# Fitting a Minibinder to FliT

A phenylalanine lies at the heart of the binding site on the target, the flagellar protein FliT from Eubacteriales. Its ring belongs to a hydrophobic strip bordered by charged side chains, and a 69-residue minibinder lays its second and third helices along this surface. All structures and binding effects described here are computed predictions, not laboratory measurements.

Target sequence: MKQQLLEAILALTLKQQSALQQEDLEAFESLLEQKQEQIDALQALHEKMPEAKEERHEDLLKQIVALDTANNAEFNRQFEEVKANLQKTRQQIQDLRQRQHVNDVYNNPYDVSDEEGIFYDKR

Starting binder: MTDRELAEEILREFRRELARAGSEEEAGQVFEKFAARIGVLPLVNKVRVARILIREYERRMEELRRAAQ

That phenylalanine is the target's Phe79. Each mutant carries substitutions in the binder and is compared with its parent, the best design so far. The parent stays the same unless a mutant outperforms it.

## 1. Phe31Leu

Phe31, on binder helix 2, rests against the target's Lys83 and Leu86. Can leucine stand in for it?

Result: Computed binding goes down sharply, and the binder has no reliable placement. The smaller side chain probably cannot fill the space the ring occupies.

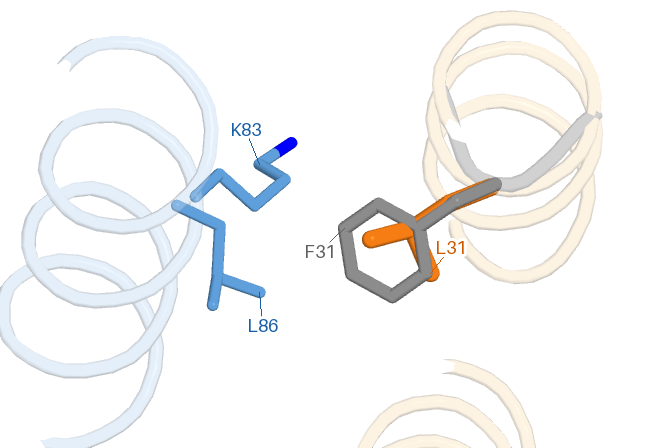
Phe31Leu laid onto the parent's pose, with the old side chain gray, the new one orange, and target Lys83 and Leu86 blue. These views use one predicted model apiece and draw its polar contacts as dashes; the text counts only contacts that most of the models share.

## 2. Ala68Tyr

Ala68, near the end of helix 3, makes no steady contact with the target. What does a tyrosine do here?

Result: The predicted effect is positive, and this mutant becomes the parent. The ring lies against the target's Arg97, apparently extending the interface beyond alanine's reach.

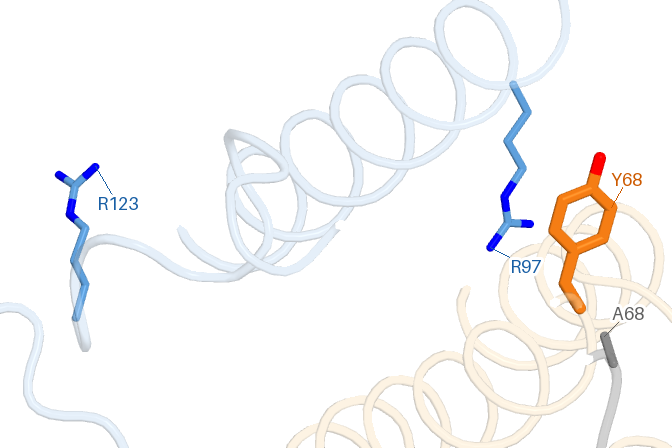
Ala68Tyr with target Arg97 and Arg123.

## 3. Arg48Ala

Arg48, on helix 3, leans on the target's Glu29. What happens when it is trimmed to alanine?

Result: The mutant is predicted to bind worse. Alanine still touches Glu29, so the contacts do not explain the loss, though a positive charge may be useful near this acidic residue.

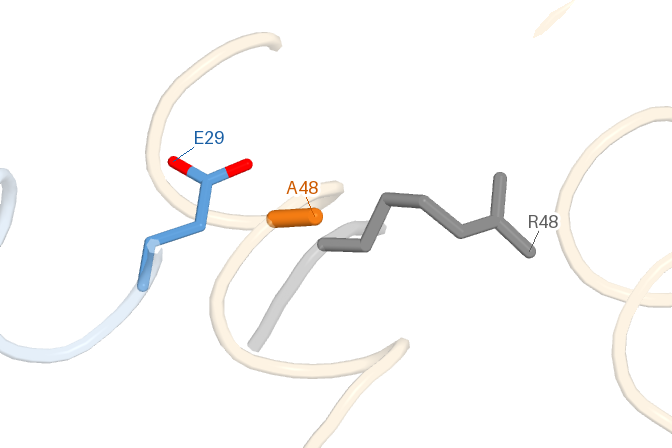
Arg48Ala beside target Glu29.

## 4. Val44Ile + Arg51Pro

On helix 3, Val44 touches the target's Leu32, while Arg51 meets its Leu25 and Glu26 and forms a salt bridge with its Glu29. How do isoleucine and proline fare?

Result: Computed binding goes down. Isoleucine only grazes target Leu32 and Gln36, and proline keeps the packing without the salt bridge. New salt bridges form elsewhere, but binder Ala35 and Leu43 lose contacts with target phenylalanines. Proline may distort the helix, although neither substitution is tested alone.

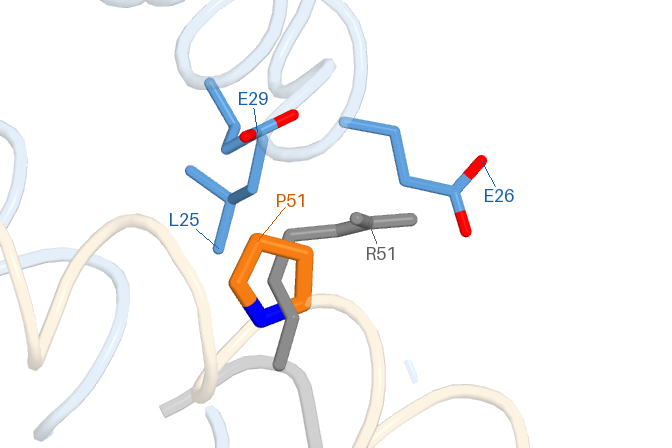
Arg51Pro with target Leu25, Glu26 and Glu29.

## 5. Tyr57Phe

In the parent, Tyr57 on helix 3 presses against the target's Leu86 and hydrogen-bonds to its Arg90. Phenylalanine lacks only the hydroxyl; does that matter?

Result: The predicted effect is strongly negative. The ring still meets Leu86, but the hydrogen bond is gone, the binder shifts, and its Leu43 and Lys46 lose contacts. The hydroxyl likely helps hold the binder in register.

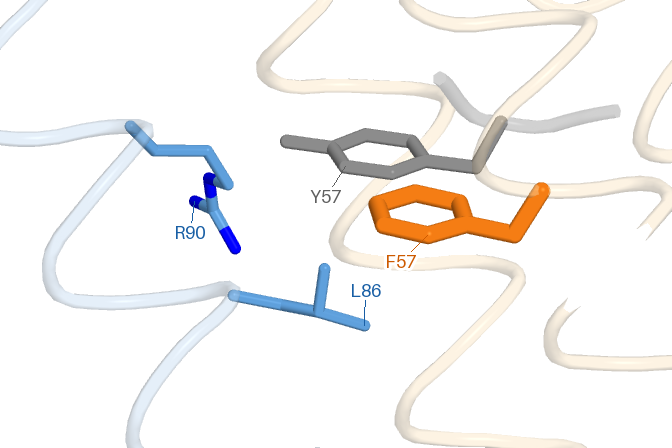
Tyr57Phe with target Leu86 and Arg90.

## 6. Glu24Arg + Leu43Thr

Glu24, on helix 2, forms a salt bridge with the target's Arg97. Leu43, on helix 3, nestles among target Phe28, Leu32, Asn72 and Phe75. What follows when they become arginine and threonine?

Result: This mutant is predicted to bind far worse, with no dependable bound arrangement. Arginine would face a like charge, and threonine is small and polar for a mostly hydrophobic patch. Either could be responsible.

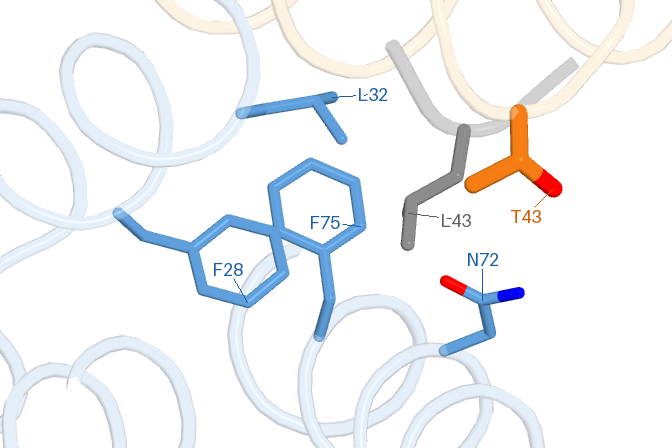
Leu43Thr with target Phe28, Leu32, Asn72 and Phe75.

## 7. Glu24Tyr + Glu32Tyr

These helix 2 glutamates form salt bridges in the parent, Glu24 with target Arg97 and Glu32 with target Arg90. How do tyrosines compare?

Result: The predicted effect is negative. Tyr24 touches target Ile93, while Tyr32 lies against target Lys83 and hydrogen-bonds to the backbone there and at Gln87. These contacts seem not to repay the lost charge pairs.

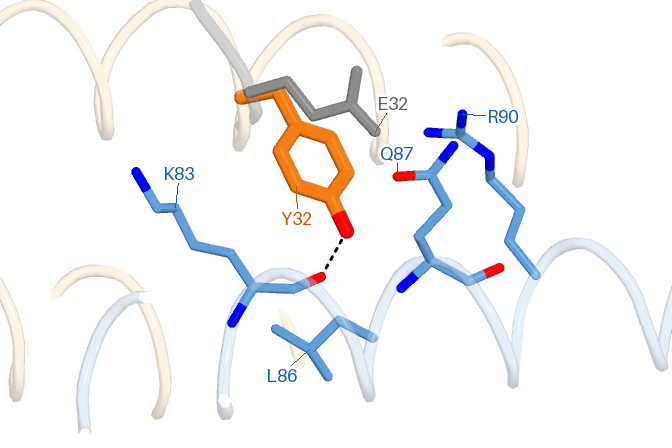
Glu32Tyr with target Lys83, Leu86, Gln87 and Arg90.

## 8. Val44Arg + Val47Arg

On helix 3, Val44 contacts the target's Leu32, and Val47 sits among its Phe28, Glu29, Leu32 and Phe75. What if both become arginine?

Result: Computed binding drops steeply, and no trustworthy complex emerges. A long, charged side chain plausibly fits poorly in the hydrophobic surroundings of position 47, but this pair cannot separate the two effects.

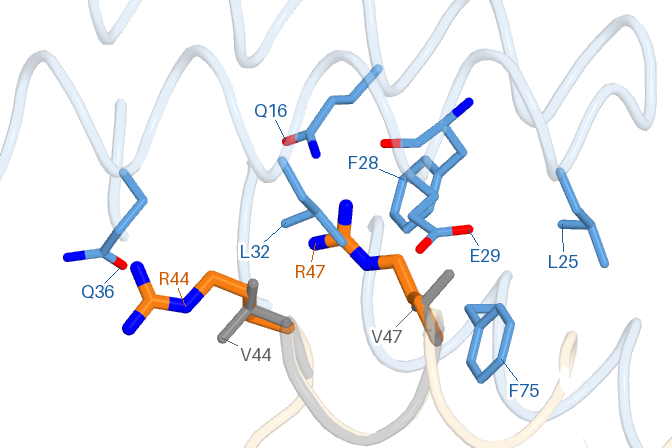
Val44Arg + Val47Arg laid onto the parent's pose, near target Phe28, Glu29, Leu32, Gln36 and Phe75.

## 9. Arg51His

Binder Arg51 lies over the target's Leu25 and Glu26 and pairs with its Glu29. What does histidine offer in its place?

Result: The mutant is predicted to bind worse. Histidine touches the same residues, hydrogen-bonding to Glu29 and the backbone of Leu25. The contacts give no clear reason, though a rigid polar ring may fit this spot less comfortably.

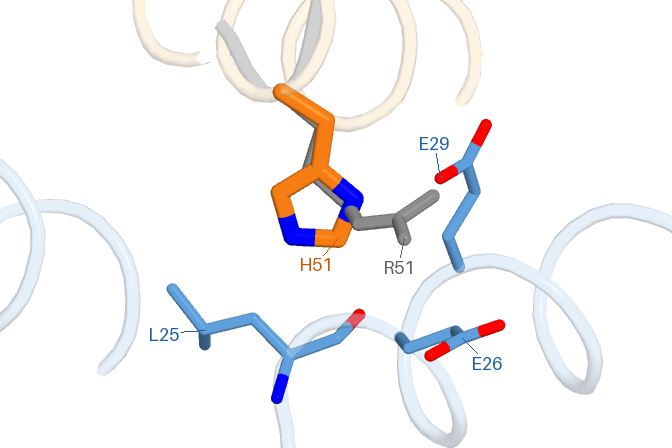
Arg51His with target Leu25, Glu26 and Glu29.

## 10. Lys46Phe + Ile54Arg

On helix 3, Lys46 lies along the target's Phe75 and hydrogen-bonds to its Asn76, while Ile54 covers its Phe79 and Val82. What comes of making the first aromatic and the second charged?

Result: The predicted effect is large and negative. The binder shifts, bringing Phe46 to target Phe79, Lys83 and Leu86, and Arg54 to target Asn85, Leu86 and Thr89. The salt bridges of binder Glu24 and Glu32 break. Together, the substitutions appear incompatible with the original alignment.

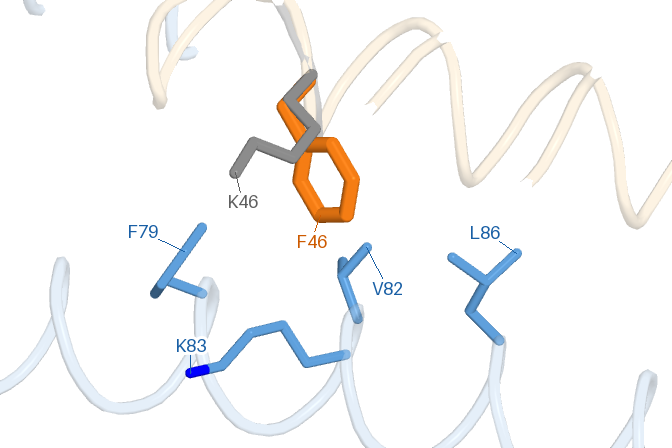
Lys46Phe, with the parent laid onto the new pose, near target Phe79, Val82, Lys83 and Leu86.

## 11. Ala35Tyr

Ala35, on helix 2, contacts the target's Phe79 and Lys83. How does a tyrosine fare here?

Result: Computed binding goes far down, leaving the binder's position uncertain. Alanine already reaches the target, so there is probably no room for a ring.

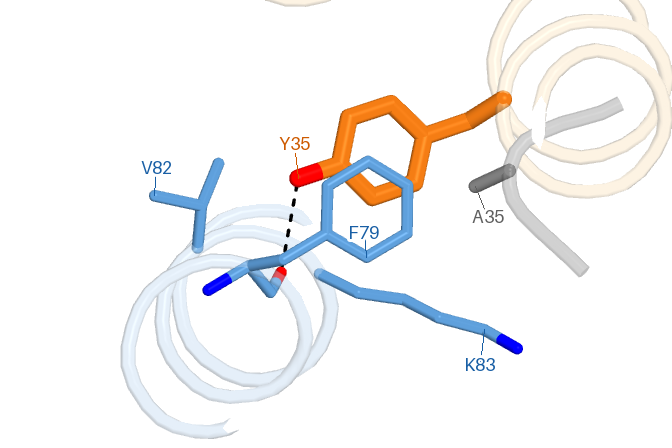
Ala35Tyr with target Phe79, Val82 and Lys83.

## 12. Glu32Ala

Binder Glu32 pairs with the target's Arg90. What is the effect of shortening it to alanine?

Result: The mutant is predicted to bind much worse. Alanine makes no lasting contact, and binder Tyr57 also loses its hydrogen bond to Arg90. The glutamate may hold that arginine where the tyrosine can reach it.

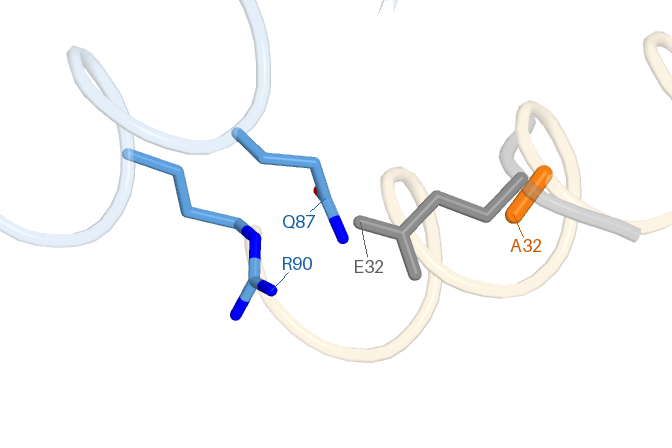
Glu32Ala with target Gln87 and Arg90.

## 13. Ile54Phe

Binder Ile54 sits against the target's Phe79 and Val82. Does a larger hydrophobic side chain suit it?

Result: Computed binding falls heavily, and the binder cannot be placed with confidence. Shape seems to count as well as hydrophobicity, with the ring likely too bulky.

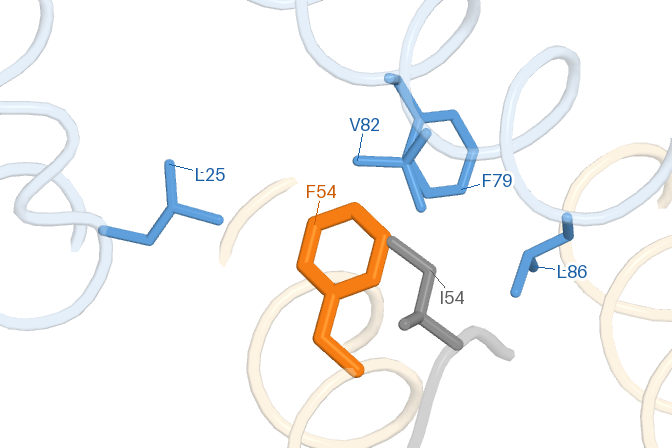
Ile54Phe with target Leu25, Phe79, Val82 and Leu86.

## 14. Val47Ala + Tyr68Ala

Binder Val47 meets the target's Phe28, Glu29, Leu32 and Phe75, and binder Tyr68 rests on target Arg97. What happens with alanine at both positions?

Result: The predicted effect is strongly negative. Ala47 no longer reaches Leu32, Ala68 lets go of Arg97, and binder Arg51 slips off target Leu25. Undoing the gain of mutant 2 probably explains part of the drop, and looser packing at 47 may add to it.

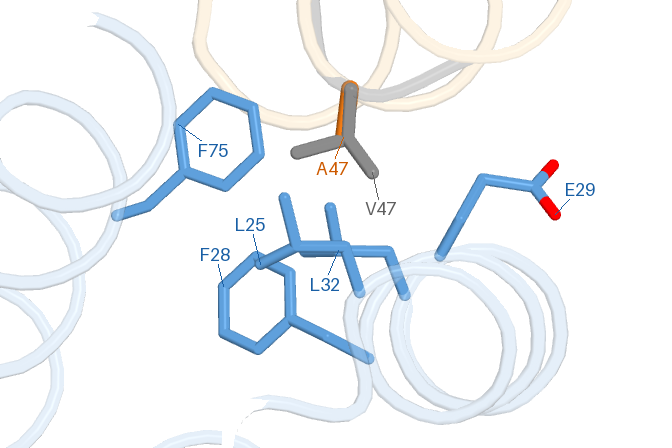
Val47Ala with target Phe28, Glu29, Leu32 and Phe75.

## 15. Glu32Leu

Leucine is similar in size to binder Glu32, the partner of target Arg90, but uncharged. Can packing replace a salt bridge?

Result: This mutant is predicted to bind far worse. Leucine touches target Lys83, Leu86 and Arg90, yet binder Tyr57 again loses its hydrogen bond, and binder Phe31 and Leu43 lose some packing. As with alanine, the missing charge is the likely cause.

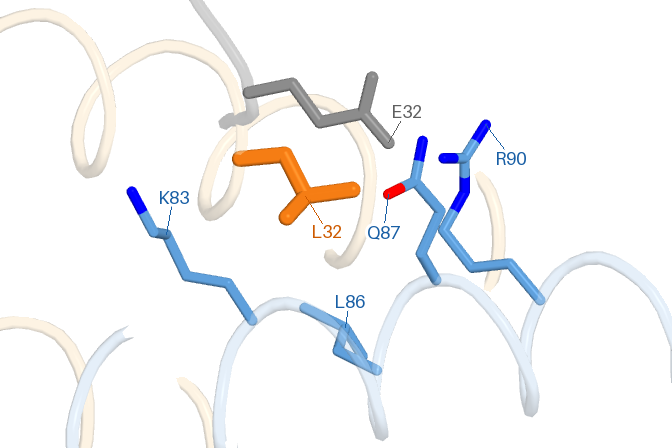
Glu32Leu with target Lys83, Leu86, Gln87 and Arg90.

## 16. Arg51Leu

Binder Arg51 also makes a salt bridge, to the target's Glu29, while touching its Leu25 and Glu26. What does leucine do here?

Result: Computed binding goes up, making this the new parent. Leucine lies against the same residues, and binder Arg55 gains a salt bridge with target Glu26, although binder Leu43 and Lys46 lose some packing. Position 51 seems to need a helix-friendly aliphatic chain more than a charge, which also fits the proline and histidine results.

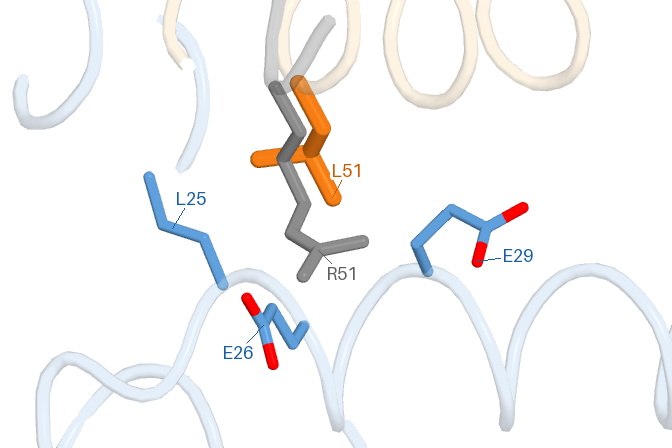
Arg51Leu with target Leu25, Glu26 and Glu29.

## 17. Tyr57Asp

Binder Tyr57 touches the target's Leu86 and hydrogen-bonds to its Arg90. Could aspartate engage that arginine instead?

Result: The predicted effect is severely negative, with no convincing pose. Aspartate probably falls short of Arg90, and it has no ring to cover Leu86.

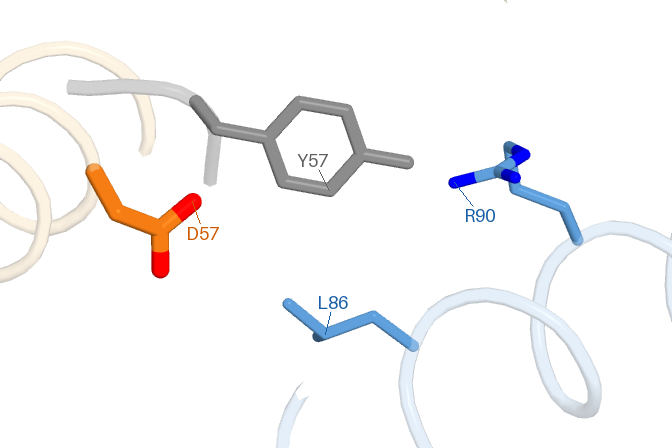
Tyr57Asp laid onto the parent's pose, with target Leu86 and Arg90.

## 18. Glu32Leu + Ala35Gly

On helix 2, Glu32 pairs with the target's Arg90, and Ala35 meets its Phe79 and Lys83. How do leucine and glycine behave together?

Result: Computed binding goes down greatly. Leucine contacts target Lys83, Leu86 and Gln87, while glycine trades alanine's packing for a backbone hydrogen bond to Lys83. Binder Glu24 loses its salt bridge too. Given mutant 15, Glu32Leu could account for the drop, so glycine's share is unclear.

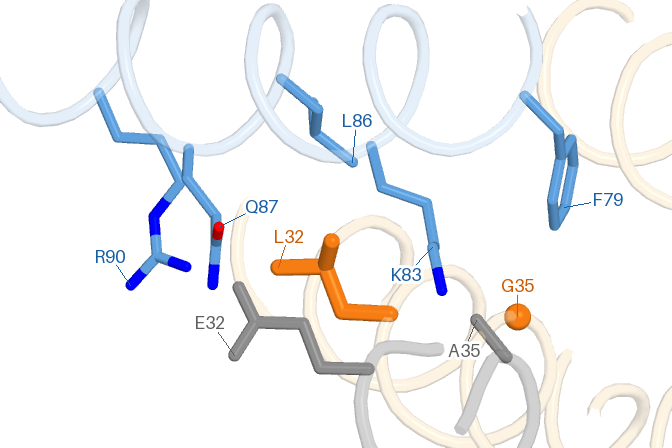
Glu32Leu + Ala35Gly with target Phe79, Lys83, Leu86, Gln87 and Arg90.

## 19. Gly39Tyr + Val44Arg

Gly39, on helix 2, has no steady target contact, and Val44, on helix 3, touches the target's Leu32. What do tyrosine and arginine bring?

Result: The mutant is predicted to bind better and is kept. Tyr39 settles against target Asn76 and Phe79 and hydrogen-bonds to target Glu80. Arg44 touches and hydrogen-bonds to target Gln36, and binder Leu43 regains target Phe28 and Phe75. Either substitution may supply the gain. Since arginine is tolerated at 44 here, Val47Arg is the likelier culprit in mutant 8.

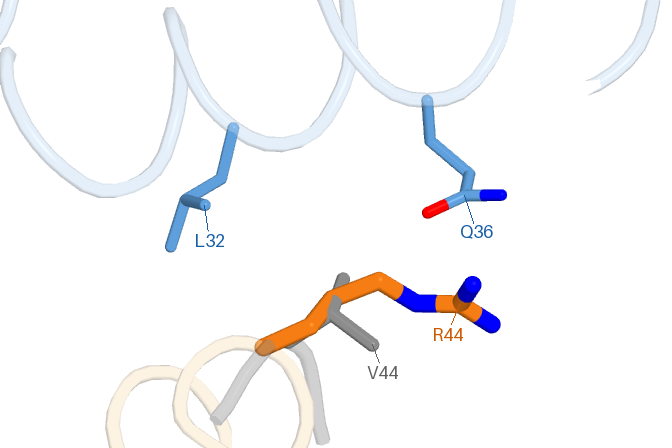
Val44Arg with target Leu32 and Gln36.

## What FliT wants from a binder

The best design is mutant 19, which carries Gly39Tyr + Val44Arg + Arg51Leu + Ala68Tyr and is predicted to bind far better than the start.

Final binder: MTDRELAEEILREFRRELARAGSEEEAGQVFEKFAARIYVLPLRNKVRVALILIREYERRMEELRRAYQ

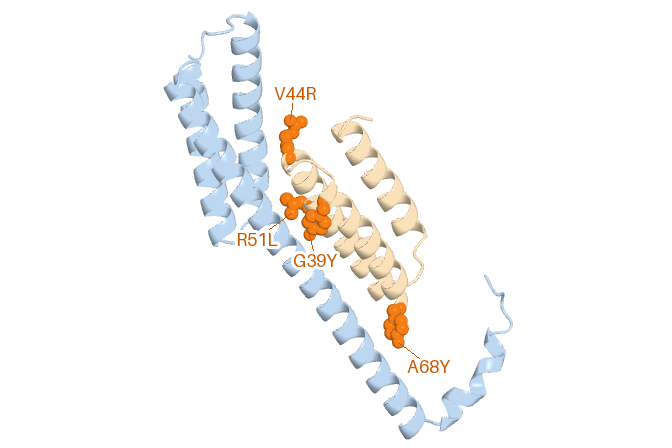
The final complex, with the target pale blue, the binder pale orange, and side chains that differ from the start as orange spheres.

The predictions favor a closely fitted hydrophobic core. Around target Phe79, Lys83 and Leu86, that means an aromatic Phe31, a small Ala35 and a branched Ile54 on the binder. Near target Phe28 and Phe75, they favor keeping binder Leu43 and Val47, though that evidence comes from paired substitutions.

Target Arg90 appears best served by an acidic Glu32 together with Tyr57, complete with ring and hydroxyl. Near target Glu29, the predictions prefer arginine to alanine at binder position 48, and leucine at 51.

Computed gains come around the core, from binder Leu51, from Tyr68 against target Arg97, and from Tyr39 and Arg44 together reaching target Glu80 and Gln36. The changes to avoid are resizing core side chains, placing new charges among them, and removing either partner of target Arg90.